# Fitting a nanobody to a charged helix of ZapA

A helix lined with glutamate, aspartate and lysine is an awkward surface to bind. Covering its charges displaces water, so a binder must offer polar partners while also reaching the greasy side chains between them. The bacterial cell division protein ZapA, here from an Acidiferrobacteraceae bacterium, posed this problem for a 119-residue nanobody.

Target sequence: MNKEEVKVTILDRQFSVNCKEGEKELLIEAATFLDDKIRIVQEQTKLVGLDRCAIIAALNITNELLALKKAGSVLSSAAERVQSIGERIEDAIQEVETGLSR

Starting nanobody: QVQLVESGGGLVQAGGTLKLSCAASGSTSGIVAMAWYRQAPGKQRELVASIYSFGSTLYADSVKGRFTISKDNAENTLYLRMNSLKPEDTAVYYCKATAAEDDEAVHYWGQGTQVTVSS

Predicted structure:
């Protein structure tokens, strides 16, 4: 799997990060989002050190990710029920058609 | 290679509403994030709101619930709808775009539009 290297800046610190080929845009977008989140946390806390602001931002992002996974699980279950109902309707139609052909 | 032009600023009374626009032109396909910043006299430029290519948004606490960032991808135009404006919202508002170019992020800034909120 080919690797690419991209430079990102987070809180005025430059990092070189390896990524998969074709994923530079996604990584730059993620770095931009993280940097923005850390800046928001800095304004909220004002007296907290930079390392702690980064940890708080990471916790906030992790919380959002876990909430999305819960919401996605609920939505997928609803979608599966709708698909299952559709399949049962199609099966019932086929059984009627098969019975007529006998 | 991205040009940003802000508009929609002006003078408004406290409690009022204003809608800012930022038209992006040039090589816009690489833009991964856009944002509004503001700078009040004698203060540092601060993030107001940002929007990302997947539709996620972030807001500064001071504007959350009052401001809404949005983007029209068909017209490459970023918006900021500002409701319940306060005198402390008085600032020059800047549009920022972040583009993925080669192996790094490139940031583009507009010239800014003045928003003045009178009491």
């Amino acid at each position: 799997m080919n690797k690419e290297e991209v430079k990102v800046t987070i809180l005025d610190r430059q990092f070189s990060v390896n990524c998969k080929e074709g994923e530079k845009e996604l990584l730059i977008e993620a770095a931009t989002f993280l940097d923005d989140k850390i800046r928001i946390v800095q304004e909220q806390t004002k007296l907290v050190g930079l390392d702690r602001c980064a940890i708080i931002a990471a916790l906030n992002i992790t919380n959002e990710l876990l909430a999305l996974k819960k919401a996605g699980s609920v939505l997928s279950s609803a979608a599966e029920r709708v698909q299952s109902i559709g399949e049962r309707i199609e099966d019932a139609i086929q059984e009627v058609e098969t019975g007529l052909s006998r | 290679q991205v040009q940003l032009v802000e508009s929609g600023g002006g003078l408004v009374q406290a409690g009022g509403t204003l809608k800012l626009s930022c038209a992006a032109s040039g090589s816009t396909s690489g833009i991964v994030a856009m944002a509004w910043y503001r700078q009040a006299p004698g203060k540092q430029r601060e993030l107001v709101a940002s929007i990302y290519s997947f539709g996620s948004t972030l807001y500064a606490d001071s504007v959350k619930g009052r401001f809404t960032i949005s983007k029209d991808n068909a017209e490459n135009t970023l918006y900021l709808r500002m409701n319940s404006l306060k005198p402390e919202d008085t600032a020059v508002y800047y549009c920022k775009a972040t583009a993925a170019e080669d192996d790094e992020a490139v940031h583009y800034w507009g010239q800014g539009t003045q928003v003045t909120v009178s009491s």

All structures were modelled, and every effect on binding was predicted from those models rather than measured. Residues are numbered sequentially along each chain, without an antibody numbering scheme.

At the start, the nanobody's CDR2 loop lay along the target helix from E29 to I40. CDR1 touched target E25 and E29, and CDR3 reached K7 on a target strand. A script made replacements in the nanobody, and each mutant was compared with the working design, the best one so far.

## CDR2 and the middle of the helix

F54->Y in CDR2 scored above the starting design. The phenylalanine had rested against target E29, whereas the tyrosine made no lasting contact. A hydroxyl may suit an exposed position, but the contacts did not explain the gain. This mutant became the working design.

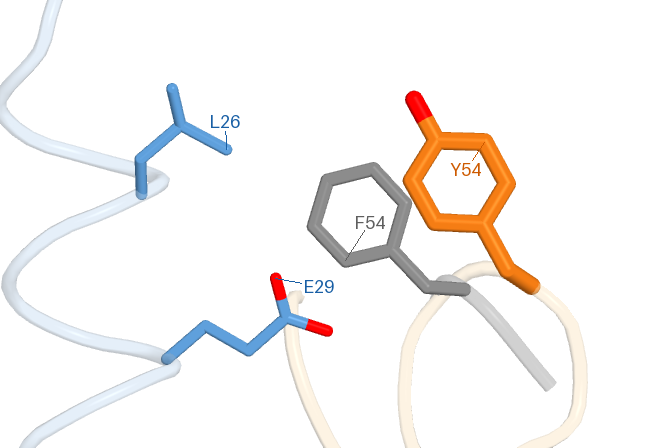
F54->Y near target L26 and E29, with the old side chain in gray, the new one in orange and target residues in blue. Only one of the repeated predictions is pictured each time, with dashes for its possible hydrogen bonds; the text goes by what most predictions agree on, which may be fewer bonds.

S53->Y in CDR2 with D103->W in CDR3 ranked lower. Position 53 kept its backbone hydrogen bond to target E29 but lost the side-chain one. The tryptophan kept the backbone bond to target K7 and lay against E4 and K24, giving up the salt bridge to K24. Either polar loss could have mattered.

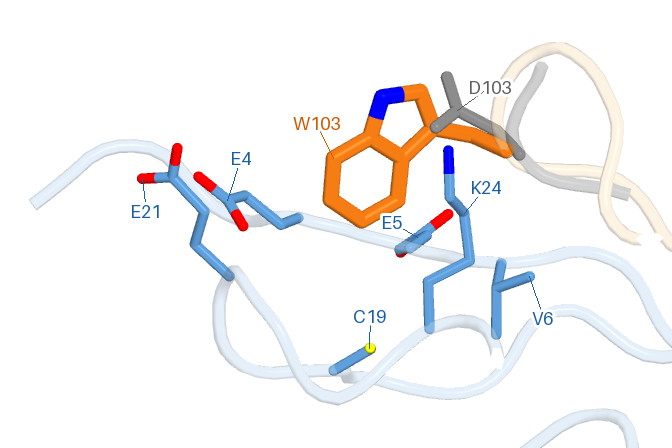
D103->W with target E4, E5, V6 and K24.

Y52->D in CDR2 was predicted to be severely damaging. The tyrosine had covered target E29, T32 and F33 and hydrogen-bonded to D36, and the mutant could not be placed reliably. Aspartate probably both removed a broad packing surface and put negative charge between two acidic residues.

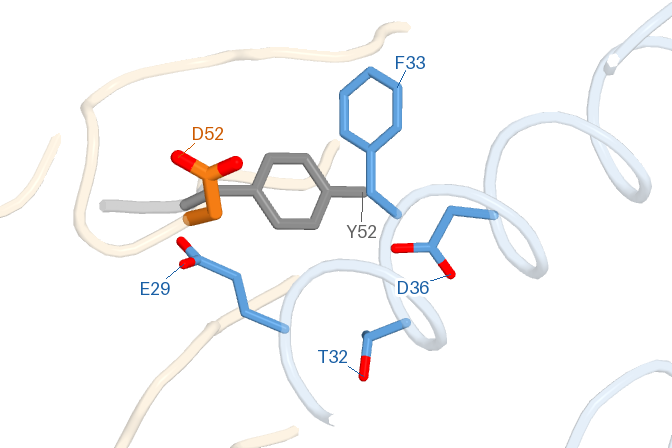
Y52->D laid onto the earlier design's pose, with target E29, T32, F33 and D36.

S29->T in CDR1 with S53->H scored level with the working design and was not kept. S29 had only grazed target E25, and threonine found no regular partner. Histidine preserved serine's hydrogen bonding to target E29 and also leaned against it, suggesting room for a larger polar residue.

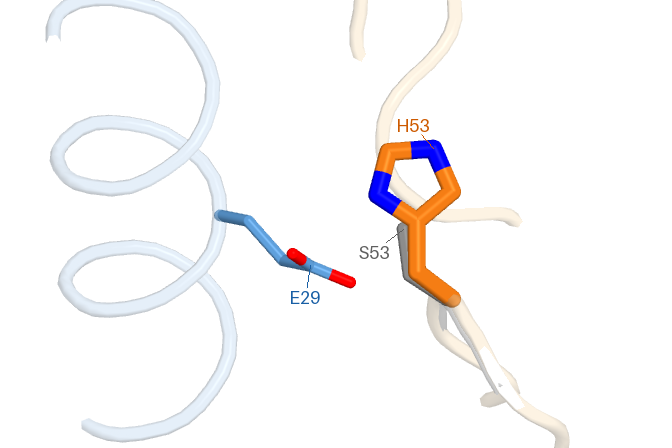
S53->H beside target E29.

Y52->L with A100->P in CDR3 ranked far lower, and no dependable binding arrangement emerged. Leucine lacks the flat ring that had spanned target E29 to F33, while proline may have distorted CDR3 where alanine had touched target E25. Their effects could not be separated.

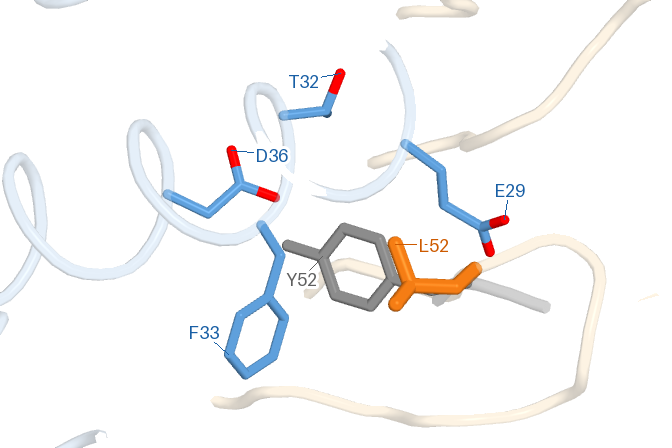
Y52->L with target E29, T32, F33 and D36.

G30->D in CDR1 with Y52->R was expected to reduce affinity. Where glycine had brushed target E25, aspartate brought a like charge. Arginine still reached target E29 and F33, but lost the contacts with T32 and D36 and formed no salt bridge despite its acidic neighbors.

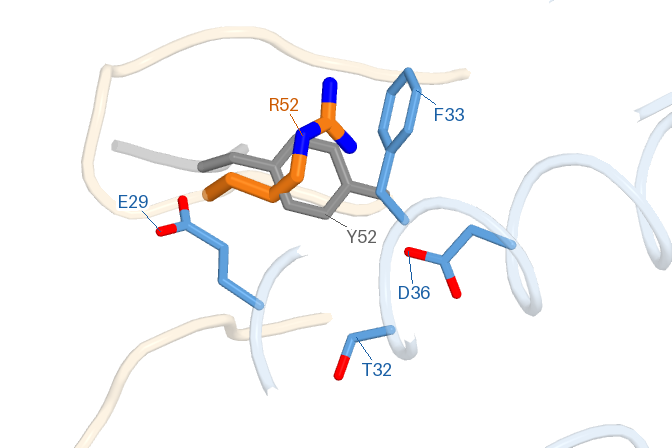
Y52->R with target E29, T32, F33 and D36.

Y52->R with D103->G scored far below the working design. The models gave no trustworthy complex. The pair removed both the ring on the helix and the carboxylate paired with target K24, plausibly weakening two anchors at once.

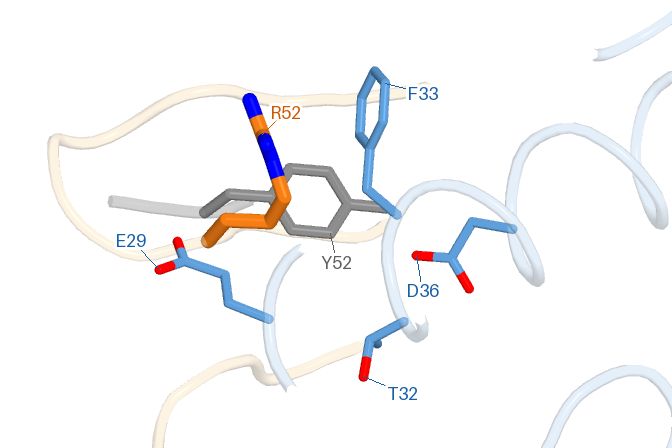
Y52->R, from the mutant that also carried D103->G, with target E29, T32, F33 and D36.

## Along the helix, from I40 back to K24

L58->F in CDR2 was expected to give a weaker binder. Leucine had nestled among target F33, D36, K37 and I40, and phenylalanine kept all but F33. The rigid ring may have fitted this surface less well than a branched side chain.

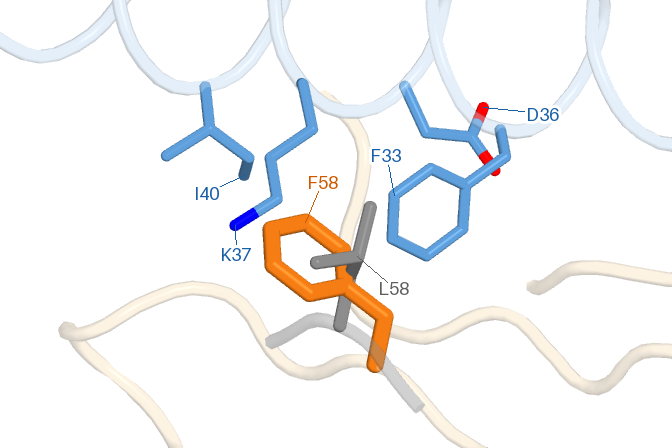
L58->F among target F33, D36, K37 and I40.

S53->K with H107->S in CDR3 was predicted to be tolerated, with no real change in rank. Lysine kept the backbone bond to target E29 and exchanged the side-chain bond for a salt bridge to E25, while nanobody Y54 settled against E29. Position 107 lost a faint contact with target T9. The new charge pair came with no net gain, and the working design stayed.

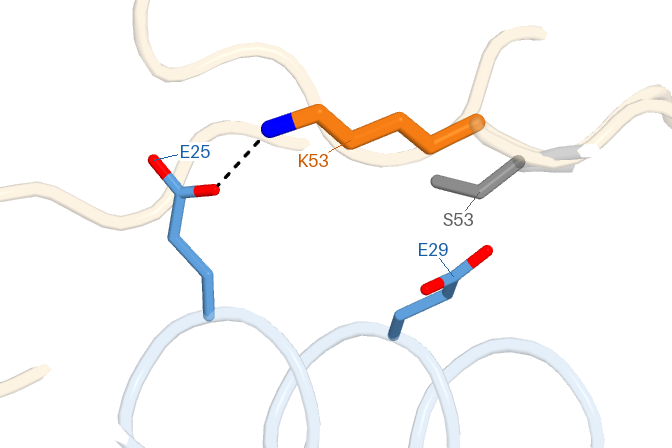
S53->K with target E25 and E29.

Y52->F with D103->N ranked higher. Phenylalanine retained the ring contacts with target E29, T32 and F33, and rested against D36 instead of hydrogen-bonding to it. Asparagine kept the backbone bond to target K7 and turned the K24 salt bridge into a hydrogen bond. Neither replacement could be credited alone, but the tyrosine hydroxyl appeared dispensable. Both joined Y54 in the working design.

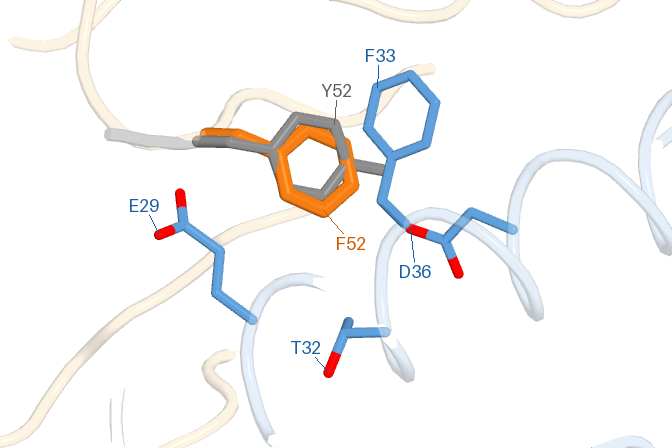
Y52->F against target E29, T32, F33 and D36.

## The strand edge and the helix around T32 and D36

A105->Y in CDR3 scored below this design. Alanine had touched target I28 and made a backbone hydrogen bond with K7. Tyrosine still touched I28, reached V8 and T9 and bonded to the T9 backbone, but the K7 bond disappeared. That backbone pairing was perhaps worth more than the added surface.

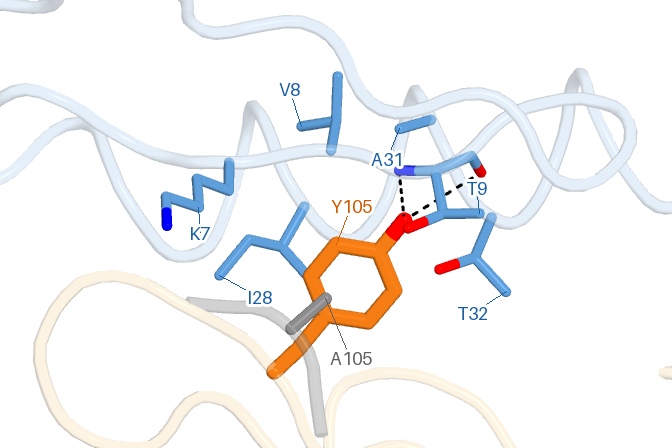
A105->Y with target K7, V8, T9 and I28.

S50->D in CDR2 was predicted to be damaging. Serine's hydrogen bond to target D36 gave way to two carboxylates pressed together. Nanobody V32, A33 and F52 also lost their contacts with target I28, T32 and D36, respectively, as though repulsion had loosened the surrounding fit.

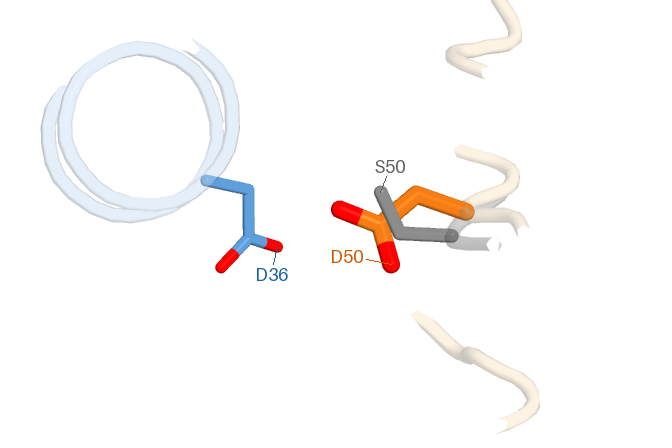
S50->D beside target D36.

V32->Y in CDR1 ranked lower. Valine had sat against target E25, I28 and E29, whereas tyrosine left E25 and gained packing and a hydrogen bond at T32. Nanobody A33 lost target T32, A100 lost E25, and A105 lost its backbone bond to K7. The larger side chain seemed to crowd out its neighbors.

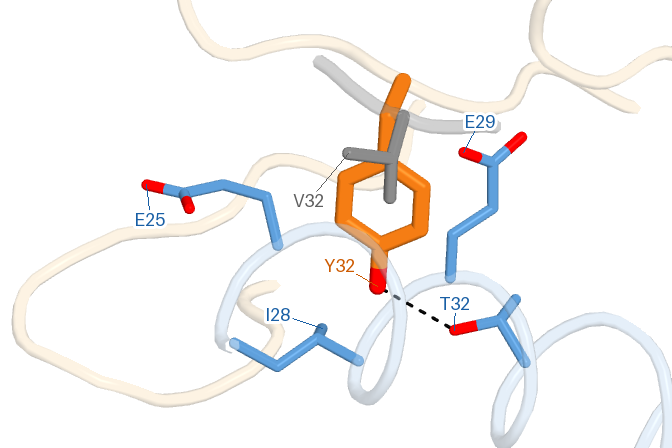
V32->Y with target E25, I28, E29 and T32.

F52->P with A105->Y was expected to reduce affinity sharply, and the mutant had no convincing placement on the target. A105->Y had already scored lower alone. Proline probably added to the harm by removing the ring that lay across target E29, T32, F33 and D36, and by constraining the CDR2 backbone.

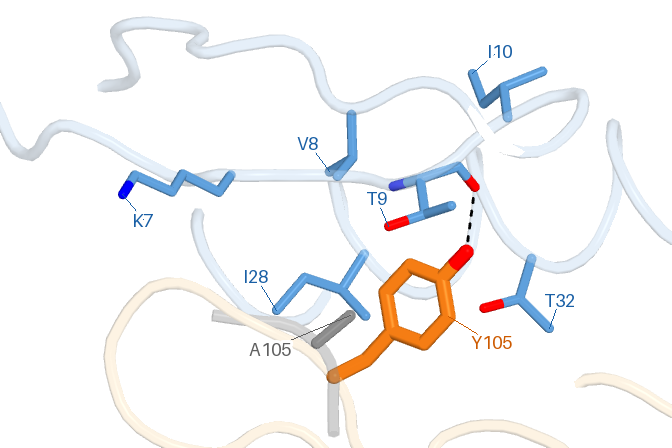
A105->Y, from the mutant that also carried F52->P, with target K7, V8, T9 and I28.

## The CDR2 face, from D36 to E29

S50->T with S53->W scored far below the working design. Both serines had hydrogen-bonded to the target, at D36 and E29 respectively, and the new complex was too uncertain to interpret. Threonine's extra methyl or tryptophan's bulk may have obstructed the close approach of CDR2.

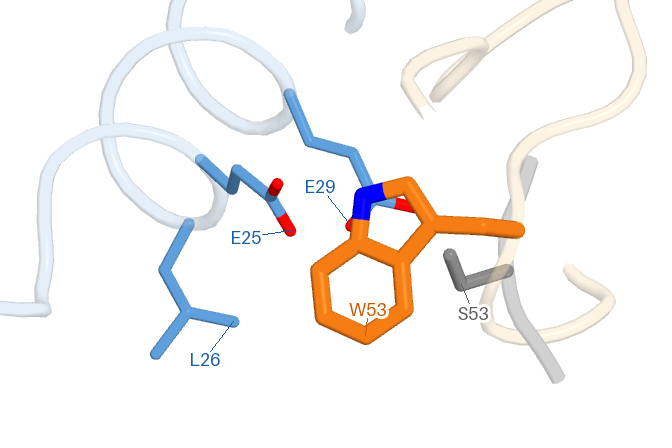
S53->W laid onto the earlier design's pose, with target E25, L26 and E29.

S50->G was expected to give a weaker binder. Glycine lost the hydrogen bond and only skimmed target D36. Since no repelling charge was introduced, this suggested that the serine hydroxyl was itself useful.

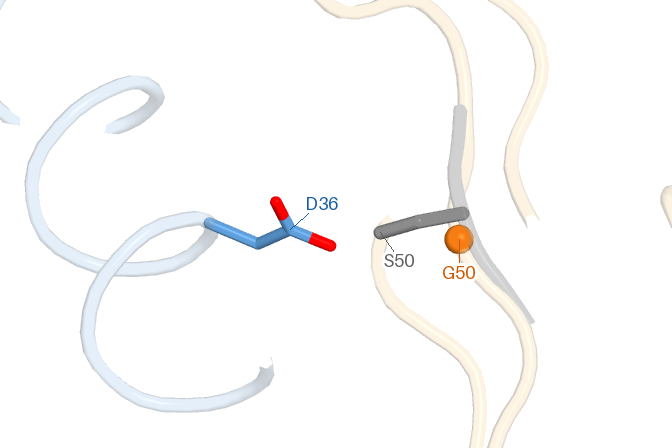
S50->G beside target D36.

L58->F, now in the design carrying F52 and N103, again ranked lower. This time phenylalanine kept all of leucine's partners, target F33, D36, K37 and I40. Losing F33 therefore could not explain both results. Poorer shape fit remained plausible, though the contacts did not show it.

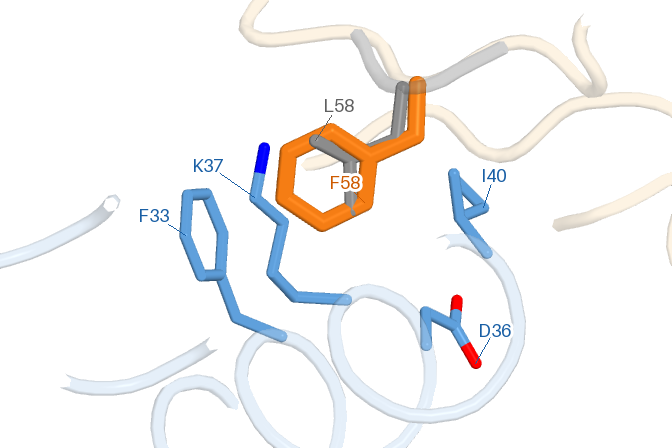
L58->F in the F52 background, among target F33, D36, K37 and I40.

Y54->R with N103->D was predicted to be advantageous. Tyrosine had had no persistent partner, but arginine lay along target L26 and E29, hydrogen-bonded to the L26 backbone, and made a salt bridge and a backbone bond with E29. Aspartate restored the salt bridge to target K24 while keeping the K7 backbone bond, and nanobody S56 gained contact with target F33. Complementary charges at both sites probably helped, although neither replacement was isolated. Both were kept.

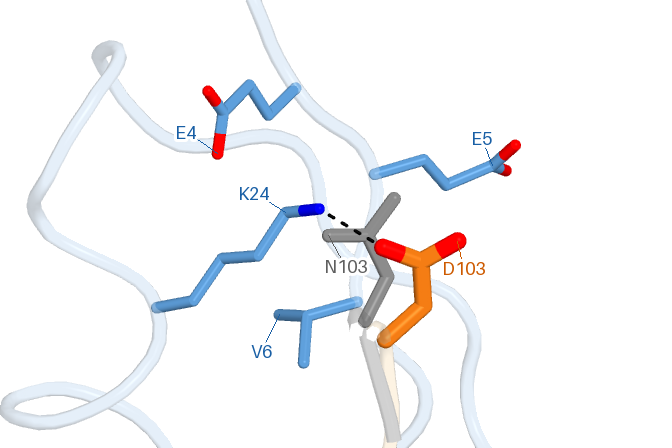
N103->D with target E4, E5, V6 and K24.

## What this surface asks of a binder

That mutant was the best overall and ranked far above the starting nanobody, with a modelled interface of moderate confidence. Because position 103 had returned to aspartate, its net replacements were Y52->F and F54->R.

Final nanobody: QVQLVESGGGLVQAGGTLKLSCAASGSTSGIVAMAWYRQAPGKQRELVASIFSRGSTLYADSVKGRFTISKDNAENTLYLRMNSLKPEDTAVYYCKATAAEDDEAVHYWGQGTQVTVSS

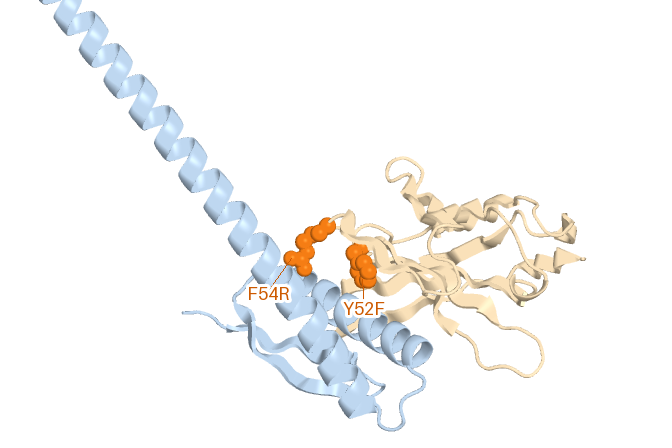
The final complex, with the target in pale blue, the nanobody in pale orange and side chains that differ from the start as orange spheres.

The predictions favored an aromatic ring at nanobody position 52, lying across target E29, T32, F33 and D36. Every mutant without one ranked lower, though most carried a second replacement. Around that ring, they favored serine at 50 to bond with target D36, leucine at 58 against F33 through I40, and compact V32 and A105, which left the backbone pairing with target K7 intact.

At the edges, the best-ranked design paired nanobody R54 with target E29 and D103 with target K24, although asparagine at 103 also appeared in an improved mutant. Position 53 tolerated histidine or lysine as well as serine.

The predictions disfavored new acidic residues facing the target's carboxylates, and large rings at 32, 58 and 105. Mutants with tyrosine or tryptophan at 53 also ranked lower, though neither was tried alone. Added contacts were no guarantee of a higher rank, especially when they displaced existing hydrogen bonds.